Designing a minibinder against a BON domain-containing protein

The site on this target, a BON domain-containing protein from the Bacteria candidate phyla, posed a problem of shape and polarity. Its helices offered isoleucine, leucine and methionine side chains interspersed with small polar residues and a lysine. A binder had to cover the greasy surface without stranding polar groups away from water. All structures and outcomes here were computed, and no claim about binding rests on an experiment.

Target sequence: MDQTEQYKAVMSEIIAKQSIILGPDMSVMRAKKVAGVTVSEKGEVLEIEGDPAEALKQLIDTYVELSGQIVKNALGSIFIKYPEITQSH

Starting binder, 76 residues: PPPVTRAELRRDRLVRRLMRRNMRRLVRRDRRAGRRAGRPVGPGVADLSPLAREVVAIVRAHDRHYRSLLRRARAQ

The predicted pose of the binder on its target:
Amino acid sequence: MDQTEQYKAVMSEIIAKQSIILGPDMSVMRAKKVAGVTVSEKGEVLEIEGDPAEALKQLIDTYVELSGQIVKNALGSIFIKYPEITQSH
Amino acid sequence: PPPVTRAELRRDRLVRRLMRRNMRRLVRRDRRAGRRAGRPVGPGVADLSPLAREVVAIVRAHDRHYRSLLRRARAQ
Repeated sequence: MDQTEQYKAVMSEIIAKQSIILGPDMSVMRAKKVAGVTVSEKGEVLEIEGDPAEALKQLIDTYVELSGQIVKNALGSIFIKYPEITQSH
Repeated sequence: PPPVTRAELRRDRLVRRLMRRNMRRLVRRDRRAGRRAGRPVGPGVADLSPLAREVVAIVRAHDRHYRSLLRRARAQ
């Protein structure tokens, strides 16, 4: 799998998890505010402009700003599926 | 600890309402699905699916944070 496609998949799963927690409207609305990332109405990441690792960081940061660091506790099960992606600290 | 701002209080109040509403909807759906599938369904969290239990834990952790935030705001 192409690395950019792996980032799109990870980000889509993060948005889906947040949709369960915050509701789809709030989760997708916040994801759509991430610069350079095109997100569908269903919460799928369609395109990433620029560095995908930076886009992933900004997506996580937007949910952390909203809900606190507890958000990161929900992401481990997603990152296990994509071991090639290094989460920035 | 840093002072609690009005914006922080408003944001966290909204988030708490959304999380609690979505948690209640998810738990109701999970219990209905369990009854349809013949699973044990009790009033507590033990019989919930792994996803529903995770969401309940997240919402409870946020609720503890929110109550702590309110306590700090009253003290300043």

In the starting model, the binder's first helix ran from R11 to N22, at its points of contact, and met target I21, L22, M26 and L66. Its second helix met target K17, I20, I21, S67 and I70. Each step made one or more substitutions in the incumbent, the best binder so far, and was judged against it.

Step 1. The predicted effect of R11→W, E54→W and A61→L on target engagement was a large reduction. Binder R11 had rested against target L66, E54 had formed a salt bridge with target K17, and A61 had touched target I70. The variant could not be placed reliably. Lost charge pairing and added bulk were both plausible causes, but they could not be separated.

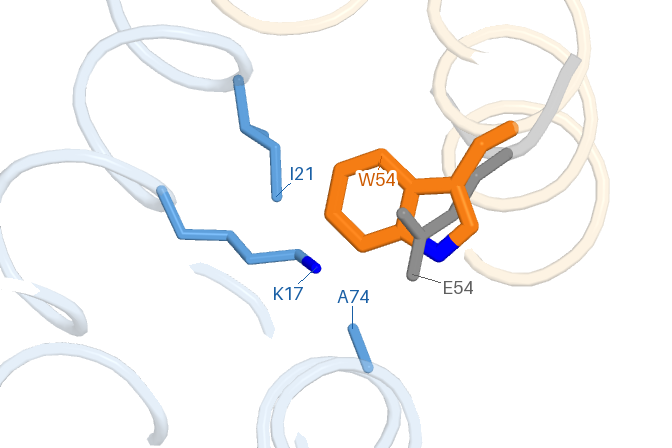
E54→W with target K17, I21 and A74, showing the old side chain in gray, the new one in orange and target residues in blue. Each close-up shows one of several predicted models, with close polar atoms joined by dashes; the description keeps to bonds found in a majority of the models.

Step 2. When R6→L was modeled, the complex was essentially unaffected, and the starting design remained the incumbent. Neither arginine nor leucine at this first-helix position kept contact with the target, which probably explained why removing the charge mattered so little.

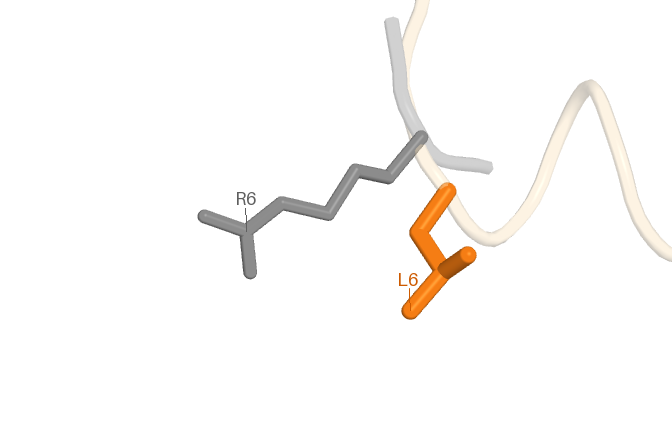
R6→L, with no target residue near enough to be drawn.

Step 3. With R11→Y, binding was expected to fall sharply. The arginine had lain against target L66, whereas the tyrosine variant had no dependable binding geometry. Arginine has a flexible hydrocarbon stem and a charged tip, and a rigid ring may have been a poor replacement for that combination.

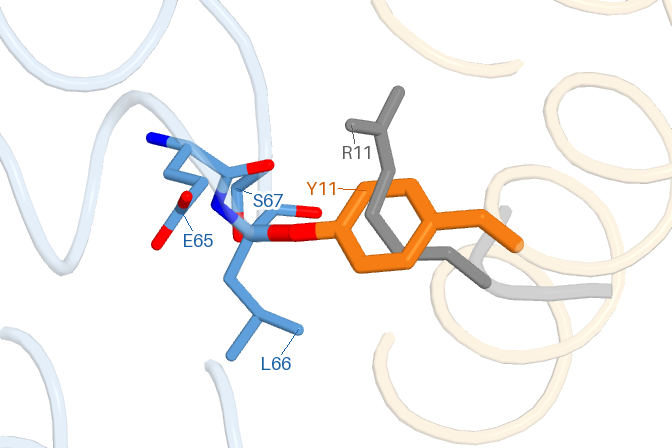
R11→Y beside target E65, L66 and S67.

Step 4. Together, V15→I and I58→L seemed to hurt predicted binding badly. Binder V15 had contacted target L66, and I58 had sat against target I21 and I70. No trustworthy complex emerged. Both substitutions preserved hydrophobicity, so an extra carbon or a shifted branch may have spoiled a close fit, though neither was tested alone.

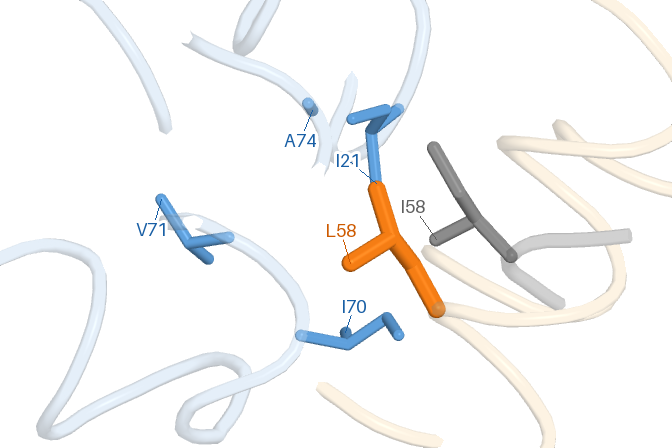
I58→L among target I21, I70, V71 and A74.

Step 5. The pair D12→M and V55→A greatly reduced predicted engagement. Binder D12 had only grazed target L66, as V55 had grazed target I20 and I21, yet the variant's placement became uncertain. Such marginal contacts did not explain so large a loss.

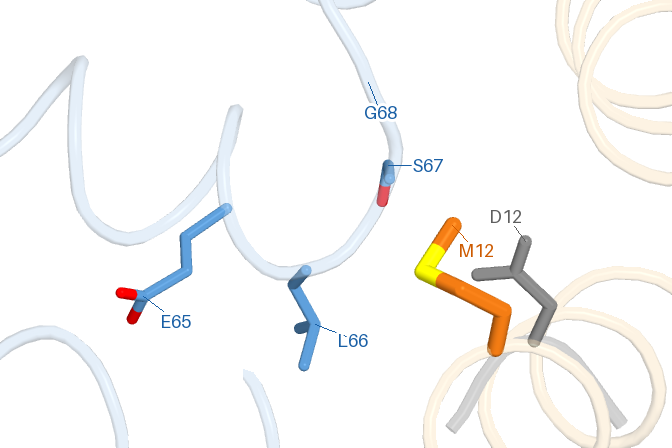
D12→M near target E65, L66, S67 and G68.

Step 6. When R11→M was modeled, the complex was destabilized, though less severely than with tyrosine. The arginine's contact with target L66 gave way to an unresolved arrangement. Methionine mimics the flexible stem but lacks the charged, hydrogen-bonding tip, which suggested that the stem supplied only part of what this position needed.

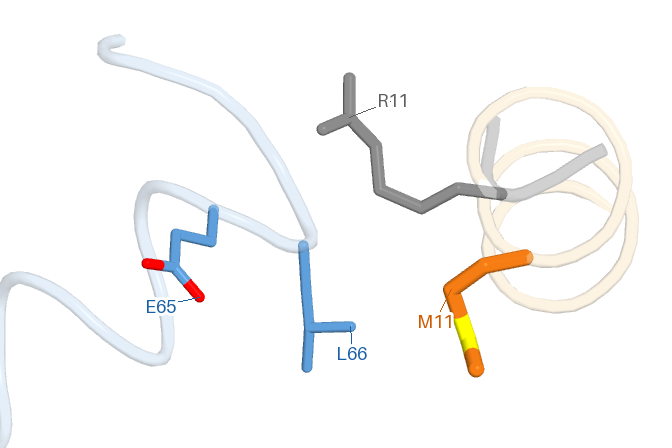
R11→M next to target E65 and L66.

Step 7. Once V15→F and E54→D were introduced, binding was expected to decrease steeply. The model no longer settled on a position for the binder. Phenylalanine could have crowded target L66, where valine had fitted, while aspartate, one carbon shorter than glutamate, could have fallen short of target K17. Either might have been responsible.

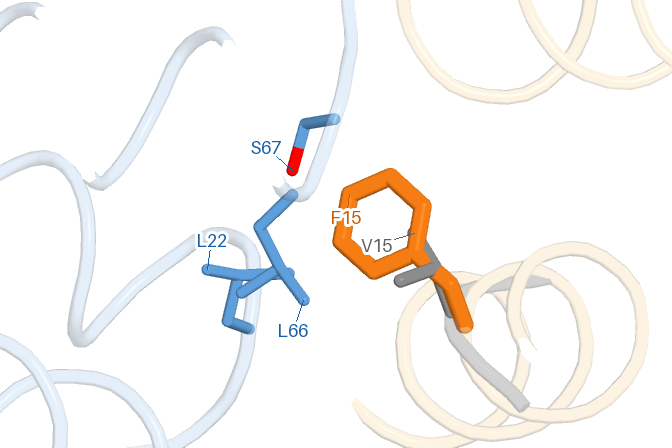
V15→F with target L22, L66 and S67, the variant superimposed on the earlier design's pose.

Step 8. The combination L18→I, M19→Y and R67→L appeared very damaging to predicted binding. Binder L18 had leaned on target M26 and M19 on target I21 and L22, while binder R67 had no lasting contact. The variant lacked a credible docked structure. The two interface substitutions were the likelier causes, since each reshaped a side chain facing hydrophobic surface.

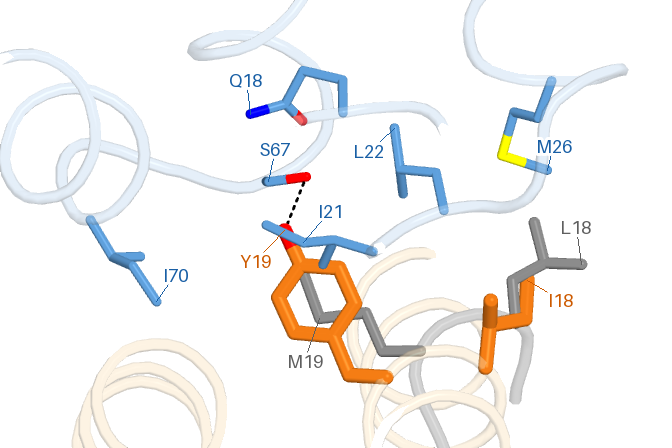
M19→Y and L18→I with target Q18, I21, L22, M26, S67 and I70.

Step 9. The predicted effect of R6→L, L14→F and H62→Y was improved engagement, and this variant became the incumbent. Binder F14 kept leucine's contact with target M26. Where H62 had met target S67, Y62 reached target I70, and binder I58 gained a contact with target A74. Aromatic rings pair well with methionine and can cover aliphatic surface, so either ring could have helped. L6 still lay away from the target and had been neutral alone.

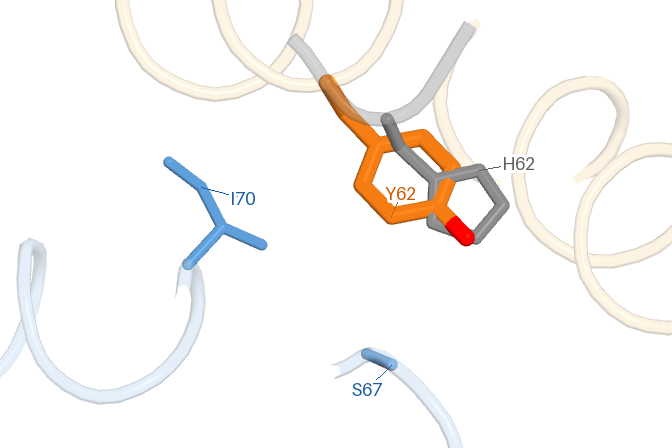
H62→Y alongside target S67 and I70.

Step 10. When D47→T and R67→Y were modeled, the complex was stabilized, and both were carried forward. Neither binder position, 47 in a loop or 67 in the second helix, held a persistent target contact before or after. The contacts therefore left the gain unexplained, although an effect on the binder's own fold was conceivable.

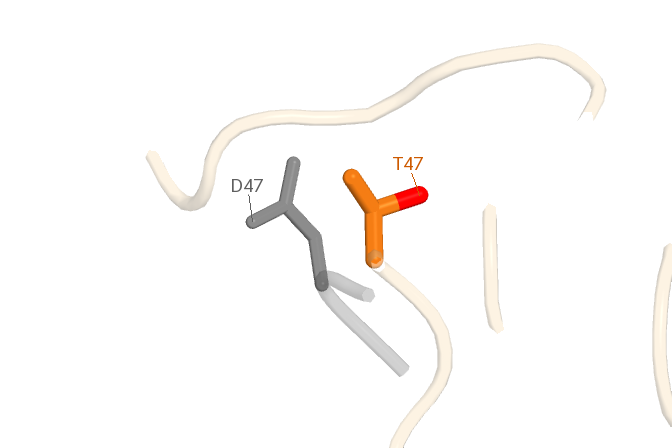
D47→T, with no target residue close enough to appear.

Step 11. With L18→N, A61→V and Y62→D, binding was expected to drop far below the incumbent's. In that incumbent, binder L18 contacted target L22 and M26, A61 contacted target I70, and Y62 contacted target S67. The variant could not be docked convincingly. Burying asparagine or aspartate near hydrophobic surface is usually costly, and valine added bulk, but their shares of the loss were unknown.

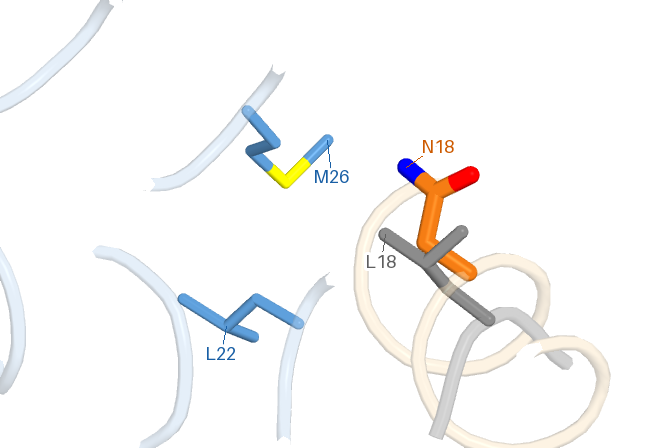
L18→N facing target L22 and M26.

Step 12. On its own, D12→V seemed to help predicted binding, and it joined the incumbent. Aspartate had brushed target L66, whereas valine made no consistent target contact. Instead, the neighboring binder residue R11 gained a hydrogen bond to the backbone of target L66. The benefit was probably indirect: removing an adjacent negative charge may have freed the arginine to turn toward the target.

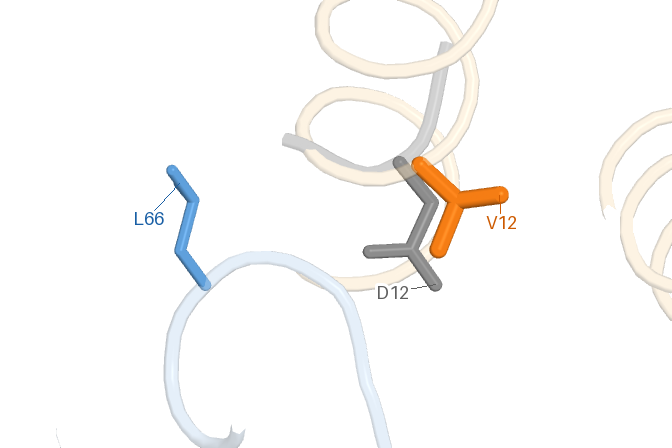
D12→V near target L66.

Step 13. The predicted effect of E54→L was a severe reduction in engagement. Glutamate's salt bridge with target K17 disappeared, and leucine made only glancing contact with target N73 and A74. This substitution isolated the position for the first time, and it suggested that a little hydrophobic contact could not replace the charge pair.

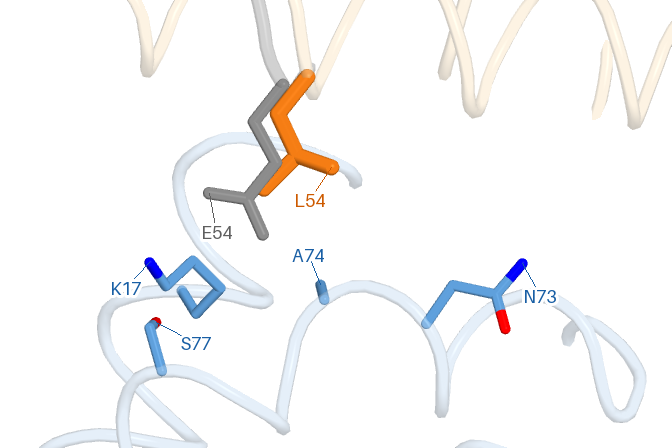
E54→L with target K17, N73, A74 and S77.

Step 14. When F14→W was modeled, the complex was destabilized, and phenylalanine stayed. Both rings lay against target M26, so the contacts alone did not account for the difference. The larger indole may have fitted less comfortably in a space that accepted leucine and phenylalanine.

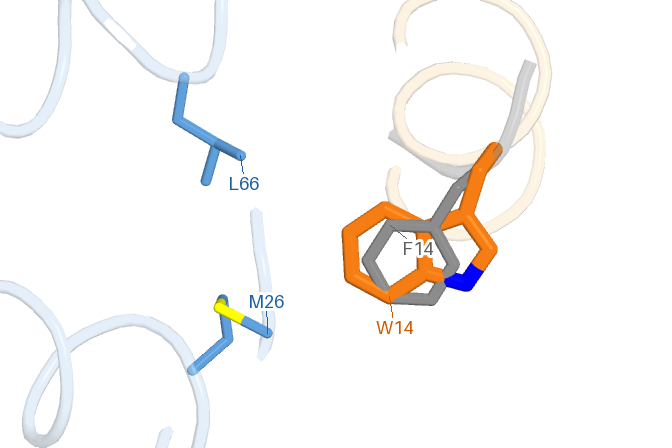
F14→W beside target M26 and L66.

Step 15. Once L18→I and Y62→H were made, binding was expected to decrease greatly. Binder L18 had covered target L22 and M26, and Y62 had spanned target S67 and I70; the variant had no well-defined bound structure. Histidine had been tolerated in the starting design, whereas L18→I had also featured in the loss at step 8. That cast suspicion on isoleucine's branching near the backbone, without isolating it.

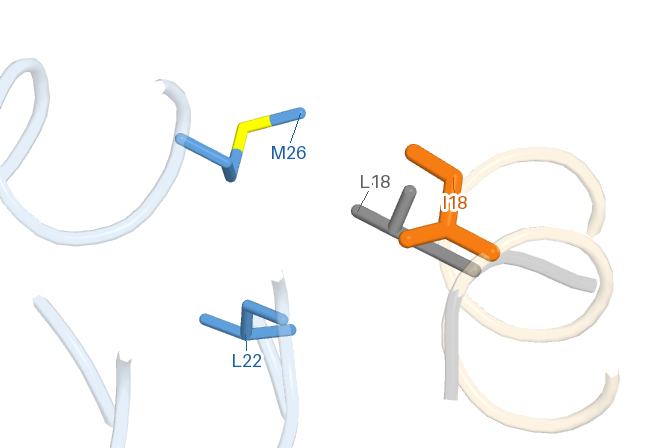
L18→I with target L22 and M26.

Step 16. Taken together, N22→S, L51→Q and E54→K looked highly detrimental to predicted binding, and the binder's placement became unreliable. Binder N22 had touched target I21 and hydrogen-bonded to the backbone of target L22. Binder L51 had rested on target K17 and I20, and E54 had paired with that lysine. Serine's shorter reach, glutamine's polarity and repulsion between two lysines could each have contributed.

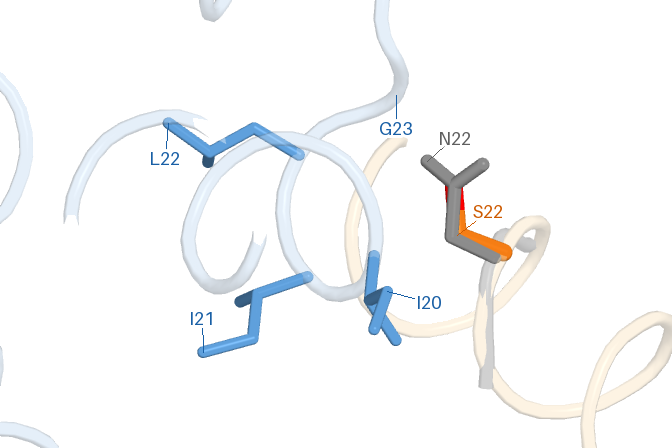
N22→S with target I20, I21, L22 and G23, the variant overlaid on the earlier design's pose.

Step 17. The pair L18→Y and I58→M reduced predicted engagement by a wide margin. Binder L18 had fitted against target L22 and M26, and I58 against target A74, but no reliable complex remained to show new contacts. A bulky phenol and a longer, more flexible chain may each have disturbed the fit; their effects were not separable.

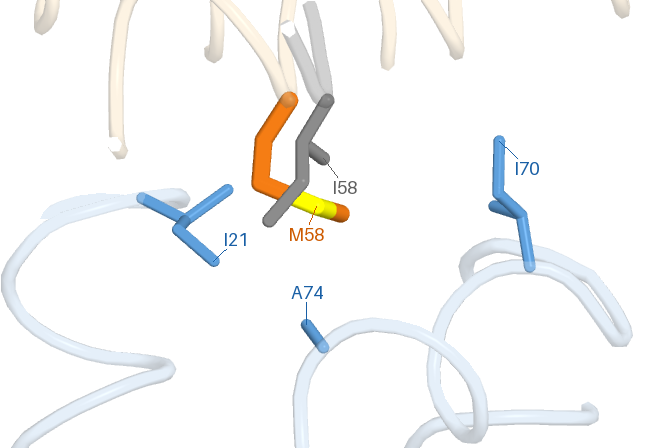
I58→M among target I21, I70 and A74.

Step 18. When R11→L was modeled, the complex was strongly destabilized. Arginine's hydrogen bond to the backbone of target L66 was replaced by a faint touch on that residue. Binder V15 also lost its contact with target S67, and binder N22 its contact with target I21. Leucine's side chain cannot donate a hydrogen bond, and the wider losses suggested that arginine helped seat the whole first helix.

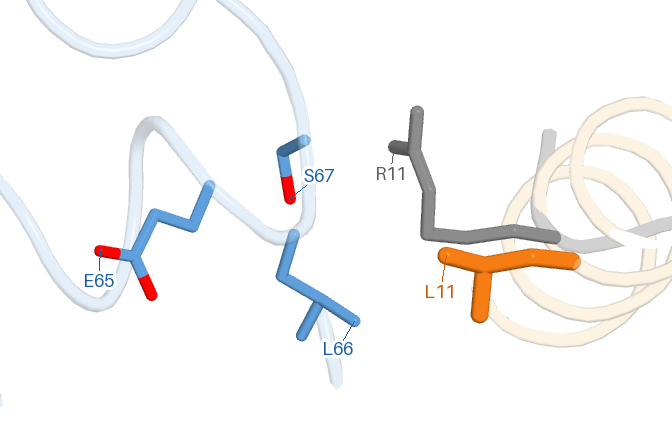
R11→L near target E65, L66 and S67.

The best design overall was the incumbent from step 12, carrying R6→L, D12→V, L14→F, D47→T, H62→Y and R67→Y. Its interface was modeled with confidence, and it was predicted to bind far better than the starting design.

Final sequence: PPPVTLAELRRVRFVRRLMRRNMRRLVRRDRRAGRRAGRPVGPGVATLSPLAREVVAIVRAYDRHYYSLLRRARAQ

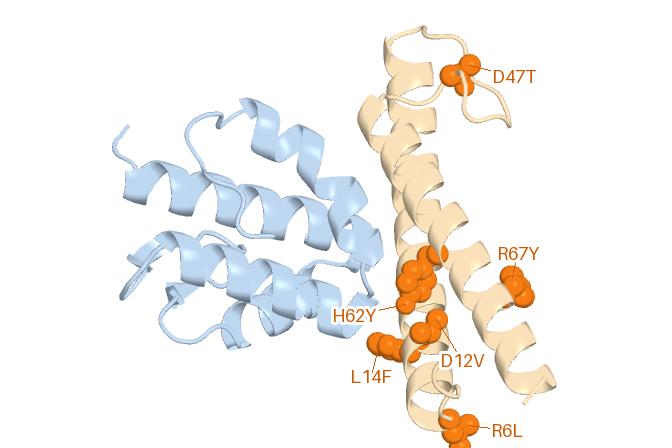
The whole final complex, with the target in pale blue, the binder in pale orange and side chains that differ from the start as orange spheres.

The predictions favored a closely fitted hydrophobic face supported by specific polar contacts. The clearest requirements were arginine at binder position 11, hydrogen-bonded to the backbone of target L66, and glutamate at 54, paired with target K17. Hydrophobic replacements made singly at either position lowered predicted binding. Binder N22 also hydrogen-bonded to the backbone of target L22, though its contribution was never isolated.

On the first helix, the favored design placed F14 against target M26, V15 against target L66 and S67, L18 against target L22 and M26, and M19 against target I21 and L22. On the second, it placed L51 against target K17 and I20, I58 against target A74, A61 against target I70, and Y62 across target S67 and I70. Beside the arginine, valine was preferred to aspartate at binder position 12.

The predictions argued against tryptophan at binder position 14 and, more tentatively, against enlarging, rebranching or adding polarity to the aliphatic contact residues, since that evidence came from combined substitutions. What this target appeared to want was moderately sized hydrophobic side chains, rings at 14 and 62, and its charged partners left in place.